# Side-chain swaps in a minibinder against a bacterial L,D-TPase domain protein

The target is a bacterial L,D-TPase catalytic domain-containing protein.

Target sequence: MKEELNKAGVCILASVWLCGCASHAASPSSLQADKVVVAKGQRVLVLMSKENVLKTYHVALGKQPKGPKMREGDGKTPEGRYVIDSRNAKSRFHLALHISYPNADAQNARKLGVSPGGDIMIHGLPSGWGWMGALHTKWDWTDGCIAVTNAEIEEIWRAVPNGTPIEIRP

Starting binder sequence: MEFLIRALERTLRRYEQFLADAPERAARRARGPDPDDPFGEAEDRLEEAFLERMIKELVKAIRR

The two are predicted to dock like this:
């Protein structure tokens, strides 16, 4: 009789600090991706580790999203294999991860005698637009970059170091 | 509908400022690359694309 009440009381105390400490709301830093996959047709960005899906995000792409990027200004998100080659914590789009375009796709632009473009990034919303949330991902609006929400770019930023391979599929 | 109208108003205000800043952006480009802002030109283009598309789509959504 007394023991059951005492155990319940101890569990209540443990639950109080357990709710504050054991809650997983503040432990997203355990996500570590070893590959990023973008499926343009599905409008998703997928974080992978050892062939398992860690997380999937809906994205906005370049305003002319079908097909590989062939030149600067064509509004296309590149296709192919790249790496994340720099990170910009001071981006006007909250946070930005830079993709190593151009590489093989630069050969297409060289054959055409034009600039392949560059500075293709994964990024959030402009400063002060966080209130828009996922609404902006209803349209492909970029110049070739890959856009997510501010909360989502924060997660991707923590999970994806420089050197991480990224594959952009049709 | 009130959310869409507020979104359009905020986007239009930012676009007005963006257009007003065009001479200063041109002056920065004329001075050459800025090592403290290496992606500034790319983000200028991206901001323009964002503002123009959001205005277009928000107007369409409000007219529905």
């Amino acid at each position: 009789m007394k023991e059951e009440l005492n155990k319940a009381g101890v569990c209540i105390l443990a639950s109080v600090w357990l709710c504050g400490c054991a809650s997983h709301a503040a432990s997203p830093s355990s996500l570590q991706a070893d590959k990023v996959v973008v499926a343009k047709g599905q409008r998703v960005l997928v974080l992978m580790s050892k062939e398992n899906v860690l997380k999937t995000y809906h994205v906005a792409l370049g305003k002319q999203p079908k097909g590989p990027k062939m030149r600067e200004g064509d509004g296309k998100t590149p296709e192919g294999r790249y790496v994340i080659d720099s990170r910009n914590a001071k981006s006007r789009f909250h946070l930005a991860l830079h993709i190593s375009y151009p590489n093989a796709d630069a050969q297409n632009a060289r054959k055409l005698g034009v600039s392949p473009g560059g500075d293709i990034m994964i990024h959030g919303l402009p400063s002060g637009w966080g209130w828009m949330g996922a609404l902006h991902t209803k349209w492909d609006w970029t110049d070739g970059c890959i856009a997510v929400t501010n909360a989502e770019i924060e997660e991707i930023w923590r999970a994806v170091p420089n050197g991480t391979p990224i594959e952009i599929r049709p | 509908m009130e959310f869409l109208i507020r979104a359009l108003e905020r986007t239009l205000r930012r676009y007005e400022q963006f257009l007003a800043d065009a001479p200063e952006r041109a002056a920065r480009r004329a001075r050459g690359p800025d090592p403290d802002d290496p992606f500034g030109e790319a983000e200028d283009r991206l901001e323009e694309a964002f503002l123009e598309r959001m205005i277009k789509e928000l107007v369409k959504a409000i007219r529905r």

All structures and changes in binding described here are computed predictions, not measurements.

## Mutant 1: A7F and L46E

The swaps A7F and L46E together are predicted to boost binding over the starting design. In the binder's first helix, Ala7 touches the target's Trp131, and the larger Phe7 also reaches Trp129. In the second helix, Leu46 lies against the target's Phe93, His123, Trp141, Thr142 and Cys145. Glu46 gives up His123 and Trp141 but adds hydrogen bonds to the target backbone at Asp143 and Cys145.

A carboxylate can accept hydrogen bonds that leucine cannot, which may suit this partly polar pocket, although neither swap can be credited alone. This mutant becomes the parent, the best design so far, on which further swaps are made.

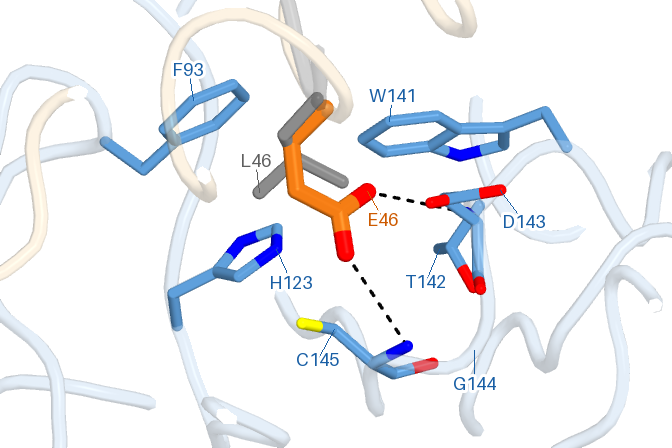
Binder swap L46E, with the old side chain in gray, the new one in orange and target residues including Phe93, Asp143 and Cys145 in blue. The close-ups each come from a single predicted structure, whose polar contacts are dashed; a bond that most other predictions lack is treated as absent in the text.

## Mutant 2: T11K

T11K is predicted to weaken binding. Lys11, in the binder's first helix, touches the target's Trp129 just as Thr11 does. Around it, however, the binder's Phe7 and Met54 lose that ring while Leu51 gains it, and binder Arg14 loses a hydrogen bond to the backbone of target Ser127. The long, charged lysine may disturb the packing around Trp129. The parent keeps Thr11.

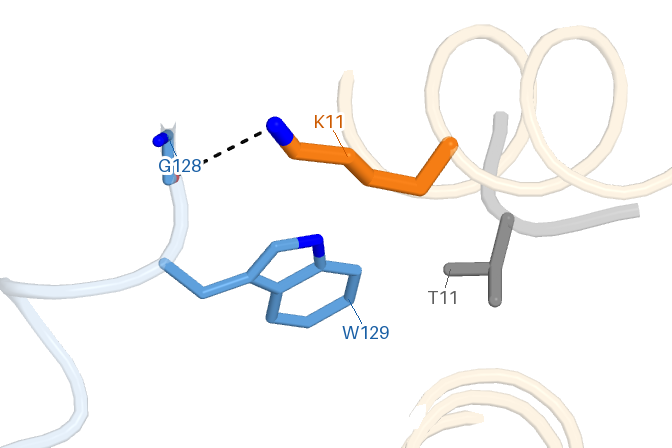
Binder swap T11K beside the target's Gly128 and Trp129.

## Mutant 3: E46H and A49W

With E46H and A49W, the modelled interface deteriorates sharply. His46 remains against the target's Phe93 and Cys145 but makes neither of the glutamate's backbone hydrogen bonds. One helical turn away, Trp49 leans on the target's Lys63, Thr142 and Asp143, which Ala49 only grazes. The added surface may fail to repay the lost hydrogen bonds, or the bulky indole may itself fit poorly. Neither swap is kept.

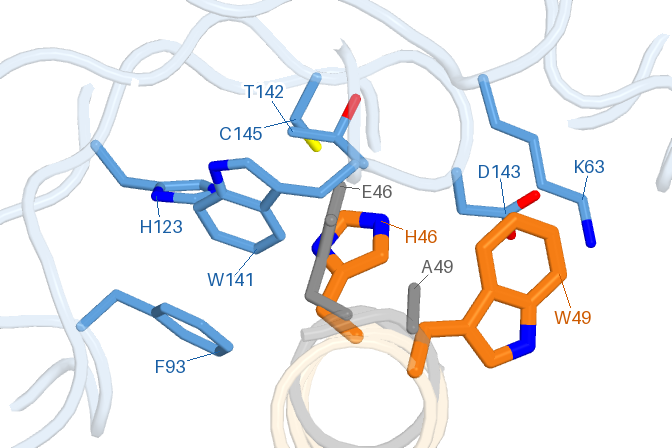
Binder swaps E46H and A49W near the target's Lys63, Phe93, Thr142, Asp143 and Cys145.

## Mutant 4: F39W and R53A

The mutant carrying F39W and R53A scores below the parent. Phe39, in the loop between the binder's helices, rests against the target's Asn88, His98, Asp119 and Met121. Trp39 leaves Asp119 but extends to Ser86, Arg87 and Ala96 on the target's strands.

In the binder's second helix, Arg53 lies along the target's Trp139 and Trp141, whereas Ala53 reaches only Trp141. Losing a long side chain over these rings is a plausible cost, but this pair alone cannot assign it. The parent stands.

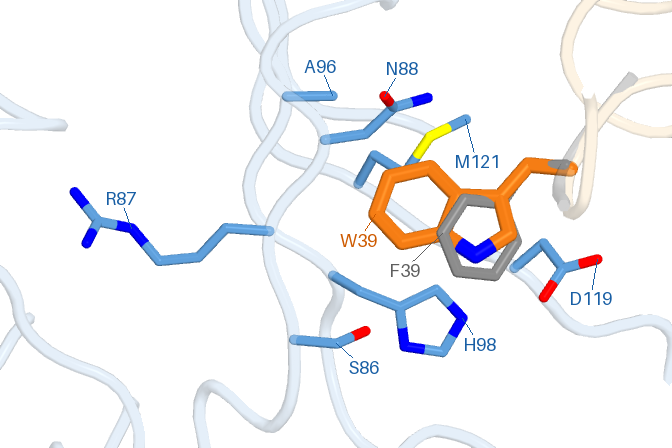
Binder swap F39W among the target's Ser86, Arg87, Asn88, His98 and Met121.

## Mutant 5: F50Q and E57K

F50Q with E57K is predicted to be strongly deleterious. The mutant cannot be placed on the target with confidence, so its contacts are unknown. In the parent's second helix, Phe50 nestles among the target's Pro126, Trp129, Met132 and Trp141, and Glu57 touches the target's Trp139. A polar glutamine probably suits that hydrophobic cluster poorly, though the charge reversal at position 57 may also contribute. Both swaps are dropped.

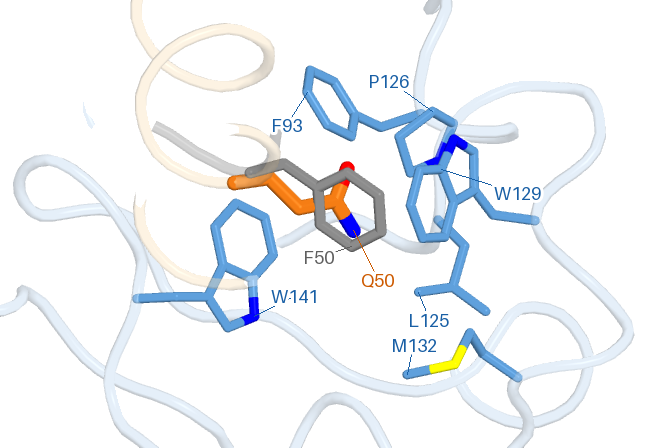
Binder swap F50Q with the target's Pro126, Trp129, Met132 and Trp141.

## Mutant 6: F39E and R53E

Combining F39E and R53E is predicted to diminish binding. Glu39 gains a hydrogen bond to the target's Asn88 but brings its negative charge close to the target's Asp119. Glu53, like Ala53, keeps the target's Trp141 and loses Trp139. Charge repulsion and reduced cover of the tryptophans are both reasonable explanations, and the parent is unchanged.

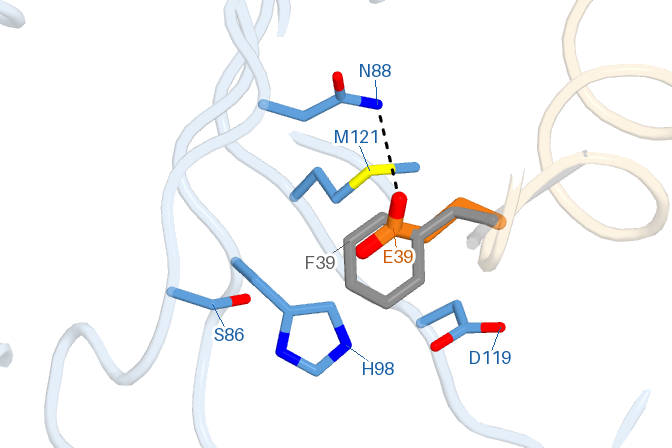
Binder swap F39E beside the target's Asn88, His98, Asp119 and Met121.

## Mutant 7: F39W

On its own, F39W is predicted to be roughly neutral. Trp39 again trades the target's Asp119 for Ser86, Arg87 and Ala96, apparently an even exchange, and the parent keeps Phe39. This result also helps to interpret mutant 4: since F39W costs little or nothing alone, the decline there probably comes from R53A.

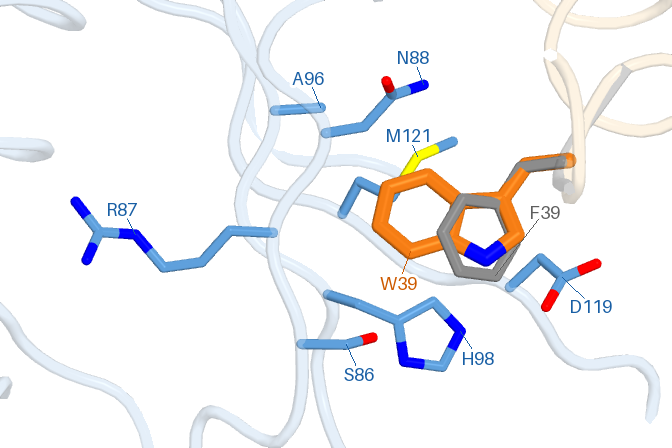
Binder swap F39W with the target's Ser86, Arg87, Ala96 and Asp119.

## Mutant 8: R53P

R53P scores far below the parent. Where Arg53 covers the target's Trp139 and Trp141, Pro53 only brushes Trp139. Proline also lacks the amide hydrogen needed for helical hydrogen bonding, so it may distort the binder's second helix, which carries much of the interface. Arg53 stays.

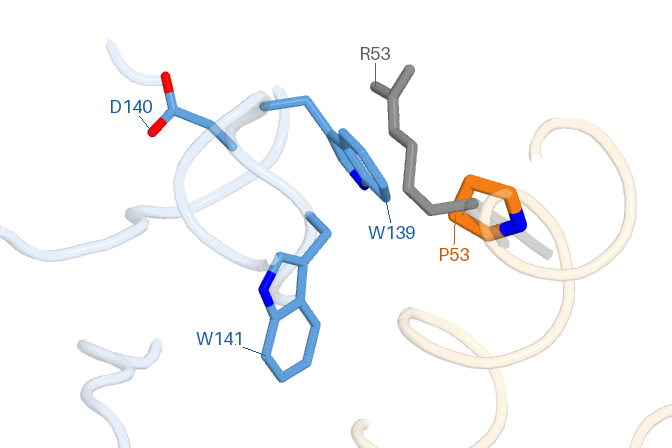
Binder swap R53P next to the target's Trp139, Asp140 and Trp141.

## Mutant 9: F50M and E57T

The pair F50M and E57T is predicted to weaken binding. Met50 retains the target's Pro126, Trp129 and Trp141 but loses Met132. Thr57 still touches the target's Trp139, although the binder's Met54 no longer does.

The decline is smaller than in mutant 5, consistent with position 50 needing a hydrophobic side chain and preferring an aromatic one. Both mutants also alter position 57, so that reading is tentative. Neither swap is carried forward.

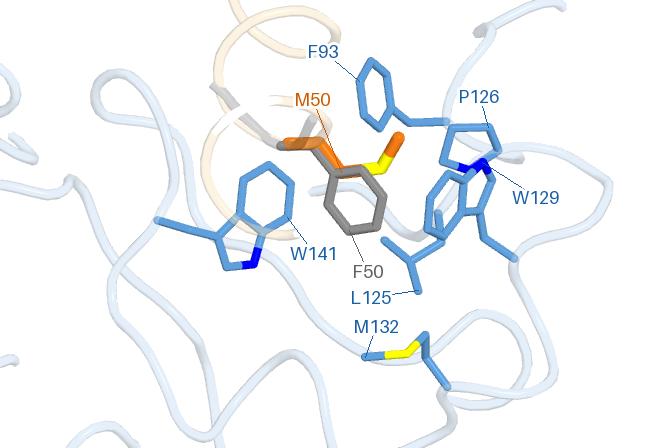
Binder swap F50M among the target's Pro126, Trp129, Met132 and Trp141.

## Mutant 10: E46P

E46P is predicted to diminish binding greatly. Pro46 touches the target's Phe93 and Met121, but the contact with Thr142 and the hydrogen bonds to the backbone of Asp143 and Cys145 are gone. The swap probably removes a polar anchor and strains the binder's helix at once. The parent retains Glu46.

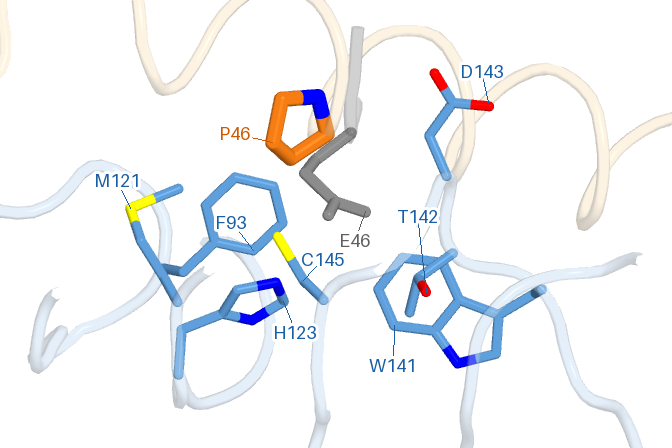
Binder swap E46P near the target's Phe93, Met121, Asp143 and Cys145.

## Mutant 11: D37E and R64Q

With D37E and R64Q, the modelled interface improves. Position 37 lies in the binder's connecting loop and position 64 at its C-terminus, and neither touches the target consistently before or after the swap. Their own contacts therefore do not explain the gain.

Nearby, binder Asp36 now meets target Lys90, and binder Pro38 meets target Asn88, which suggests that the loop settles differently. This mutant becomes the parent, with both swaps retained.

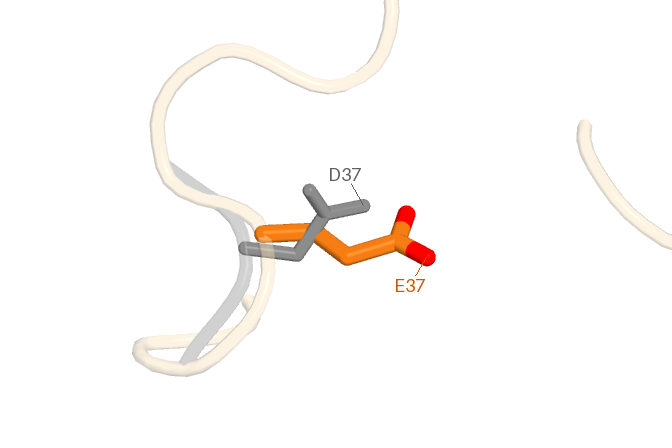
Binder swap D37E, with no target residue near enough to be drawn.

## Mutant 12: F18D and E46N

F18D with E46N scores far below the new parent, in which Glu46 hydrogen bonds to the target's His123 and the backbone of Asp143. The shorter Asn46 keeps these bonds and avoids placing a negative charge near Asp143, but it loses the target's Thr142.

Phe18, in the binder's first helix, only skims the target's Arg92, and Asp18 makes no lasting contact. The loop contacts gained in mutant 11 disappear, as does that between binder Phe7 and target Trp129. Either a poorer fit at position 46 or a fold unsettled by the loss of Phe18 could be responsible. Both swaps are discarded.

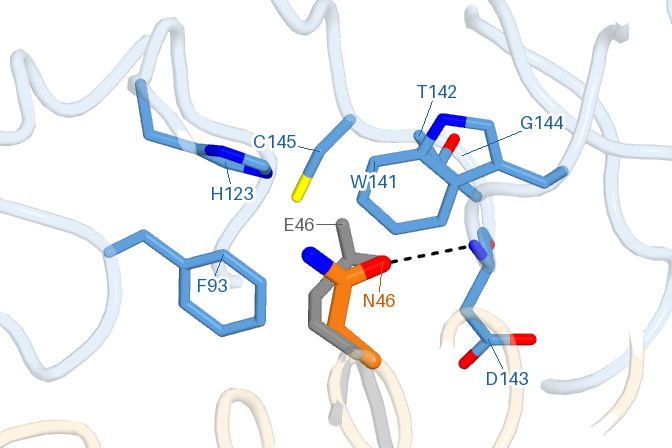
Binder swap E46N with the target's Phe93, His123, Thr142, Asp143 and Cys145.

## Mutant 13: R53P

Made in the current parent, R53P is again predicted to be strongly deleterious. Pro53 loses the arginine's hold on the target's Trp139 and Trp141 and finds no stable replacement. The same outcome in two backgrounds supports the need for a long, helix-compatible side chain here, and Arg53 remains.

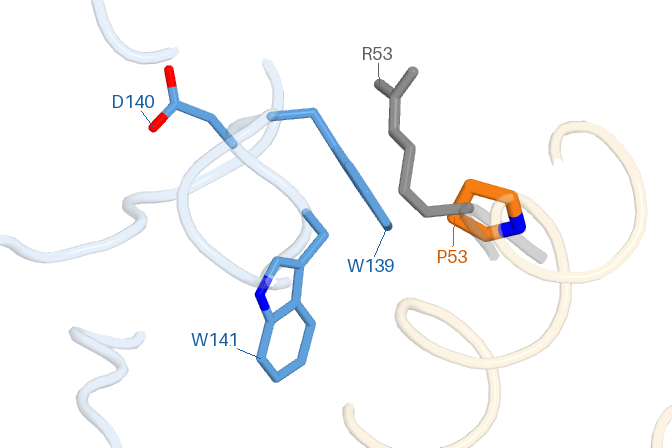
Binder swap R53P beside the target's Trp139, Asp140 and Trp141.

## Mutant 14: F7Y and R14I

The modelled interface deteriorates with F7Y and R14I. Phe7 lies against the target's Trp129 and Trp131, whereas Tyr7 merely grazes the target's Glu4. Ile14 cannot make the arginine's hydrogen bond to the backbone of target Ser127 and instead touches target Met1.

Binder Tyr15 also gains contact with the target's Trp129 as binder Thr11 loses it. The first helix seems to meet the target differently, though either swap could cause this. The parent is retained.

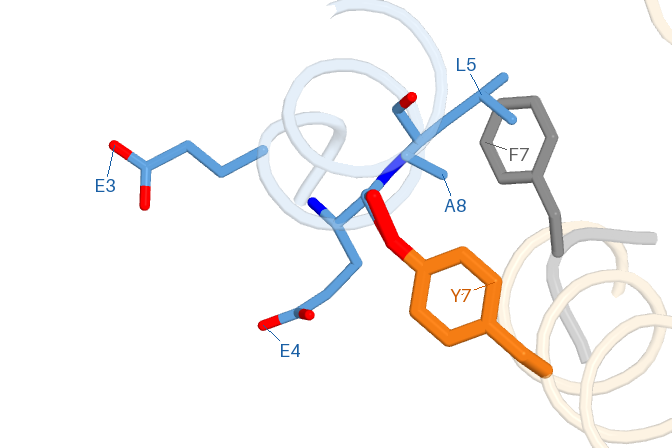
Binder swap F7Y, with the old binder superimposed on the new pose, near the target's Glu3, Glu4, Leu5 and Ala8.

## Mutant 15: E46Y

E46Y is predicted to weaken binding severely. Tyr46 contacts the target's Phe93, His123 and Cys145 and finds a hydrogen bond to the backbone of Asp119. It gives up Thr142, however, along with the hydrogen bonds to His123 and the Asp143 backbone. The ring is probably too bulky to sit where the glutamate does, and Glu46 is kept.

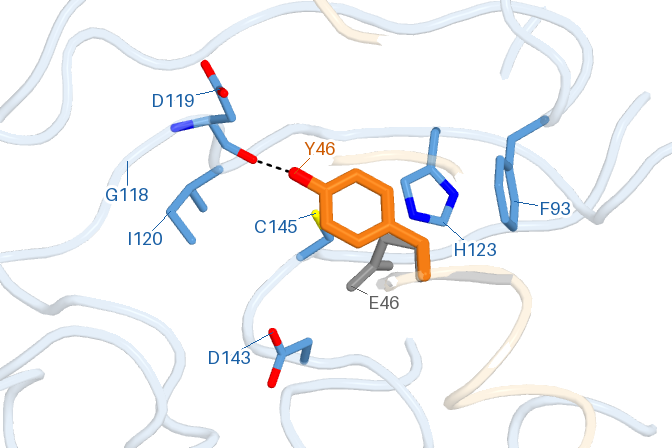
Binder swap E46Y among the target's Phe93, Asp119, His123, Asp143 and Cys145.

## Mutant 16: F39W

In the current parent, F39W is predicted to strengthen binding. Trp39 reaches the target's Ser86 and Arg87 while keeping all of the phenylalanine's partners, this time including Asp119. Binder Asp36 gains a backbone hydrogen bond to target Asn88, and binder Glu43 meets target Met121, although binder Ala42 loses target Asp119.

The same swap is about neutral in mutant 7, which lacks D37E and R64Q. Those changes may position the loop so that the larger ring fits better. This mutant becomes the parent.

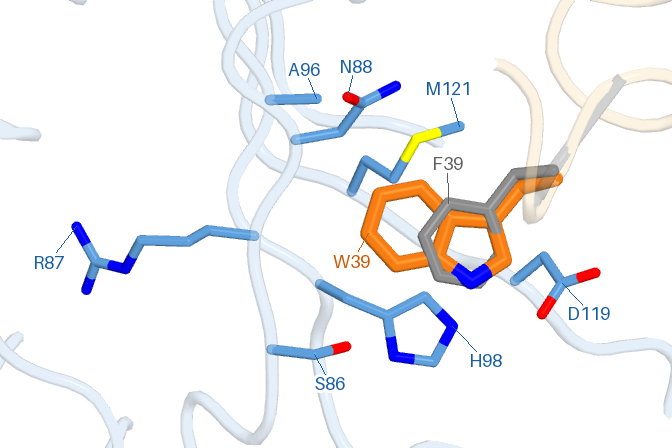
Binder swap F39W with the target's Ser86, Arg87, Asn88, His98, Asp119 and Met121.

## The final design: A7F, D37E, F39W, L46E and R64Q

Mutant 16 is the best design overall. It scores far above the starting binder, and its interface is predicted with confidence.

Final binder sequence: MEFLIRFLERTLRRYEQFLADAPERAARRARGPDPDEPWGEAEDREEEAFLERMIKELVKAIRQ

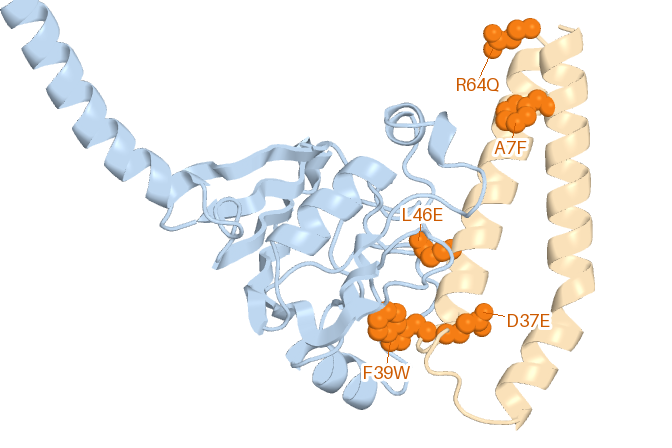
The final complex, with the target in pale blue, the binder in pale orange and the side chains that differ from the start as orange spheres.

## What this target wants from a binder

The predictions favor glutamate at binder position 46, where it reaches the target's Thr142 and hydrogen bonds to His123 and the Asp143 backbone. Mutants with histidine, proline, asparagine or tyrosine there all lose Thr142 and score far lower, though only proline and tyrosine are tested alone.

Over the target's tryptophan-rich surface, the favored designs place the aromatic Phe7 and Phe50, the long Arg53 and Met54, and the compact Thr11. Binder position 39 suits an aromatic ring, with tryptophan preferred only once D37E and R64Q are present. The binder's Glu43, Asp44 and Glu47 form modelled salt bridges with the target's Arg92, although they, like Met54, are never swapped.

The predictions disfavor proline at binder positions 46 and 53 and lysine at position 11. Less directly, the paired swaps argue against shortening Arg53, replacing Phe50 with a polar residue, or putting an acid at position 39 beside the target's Asp119.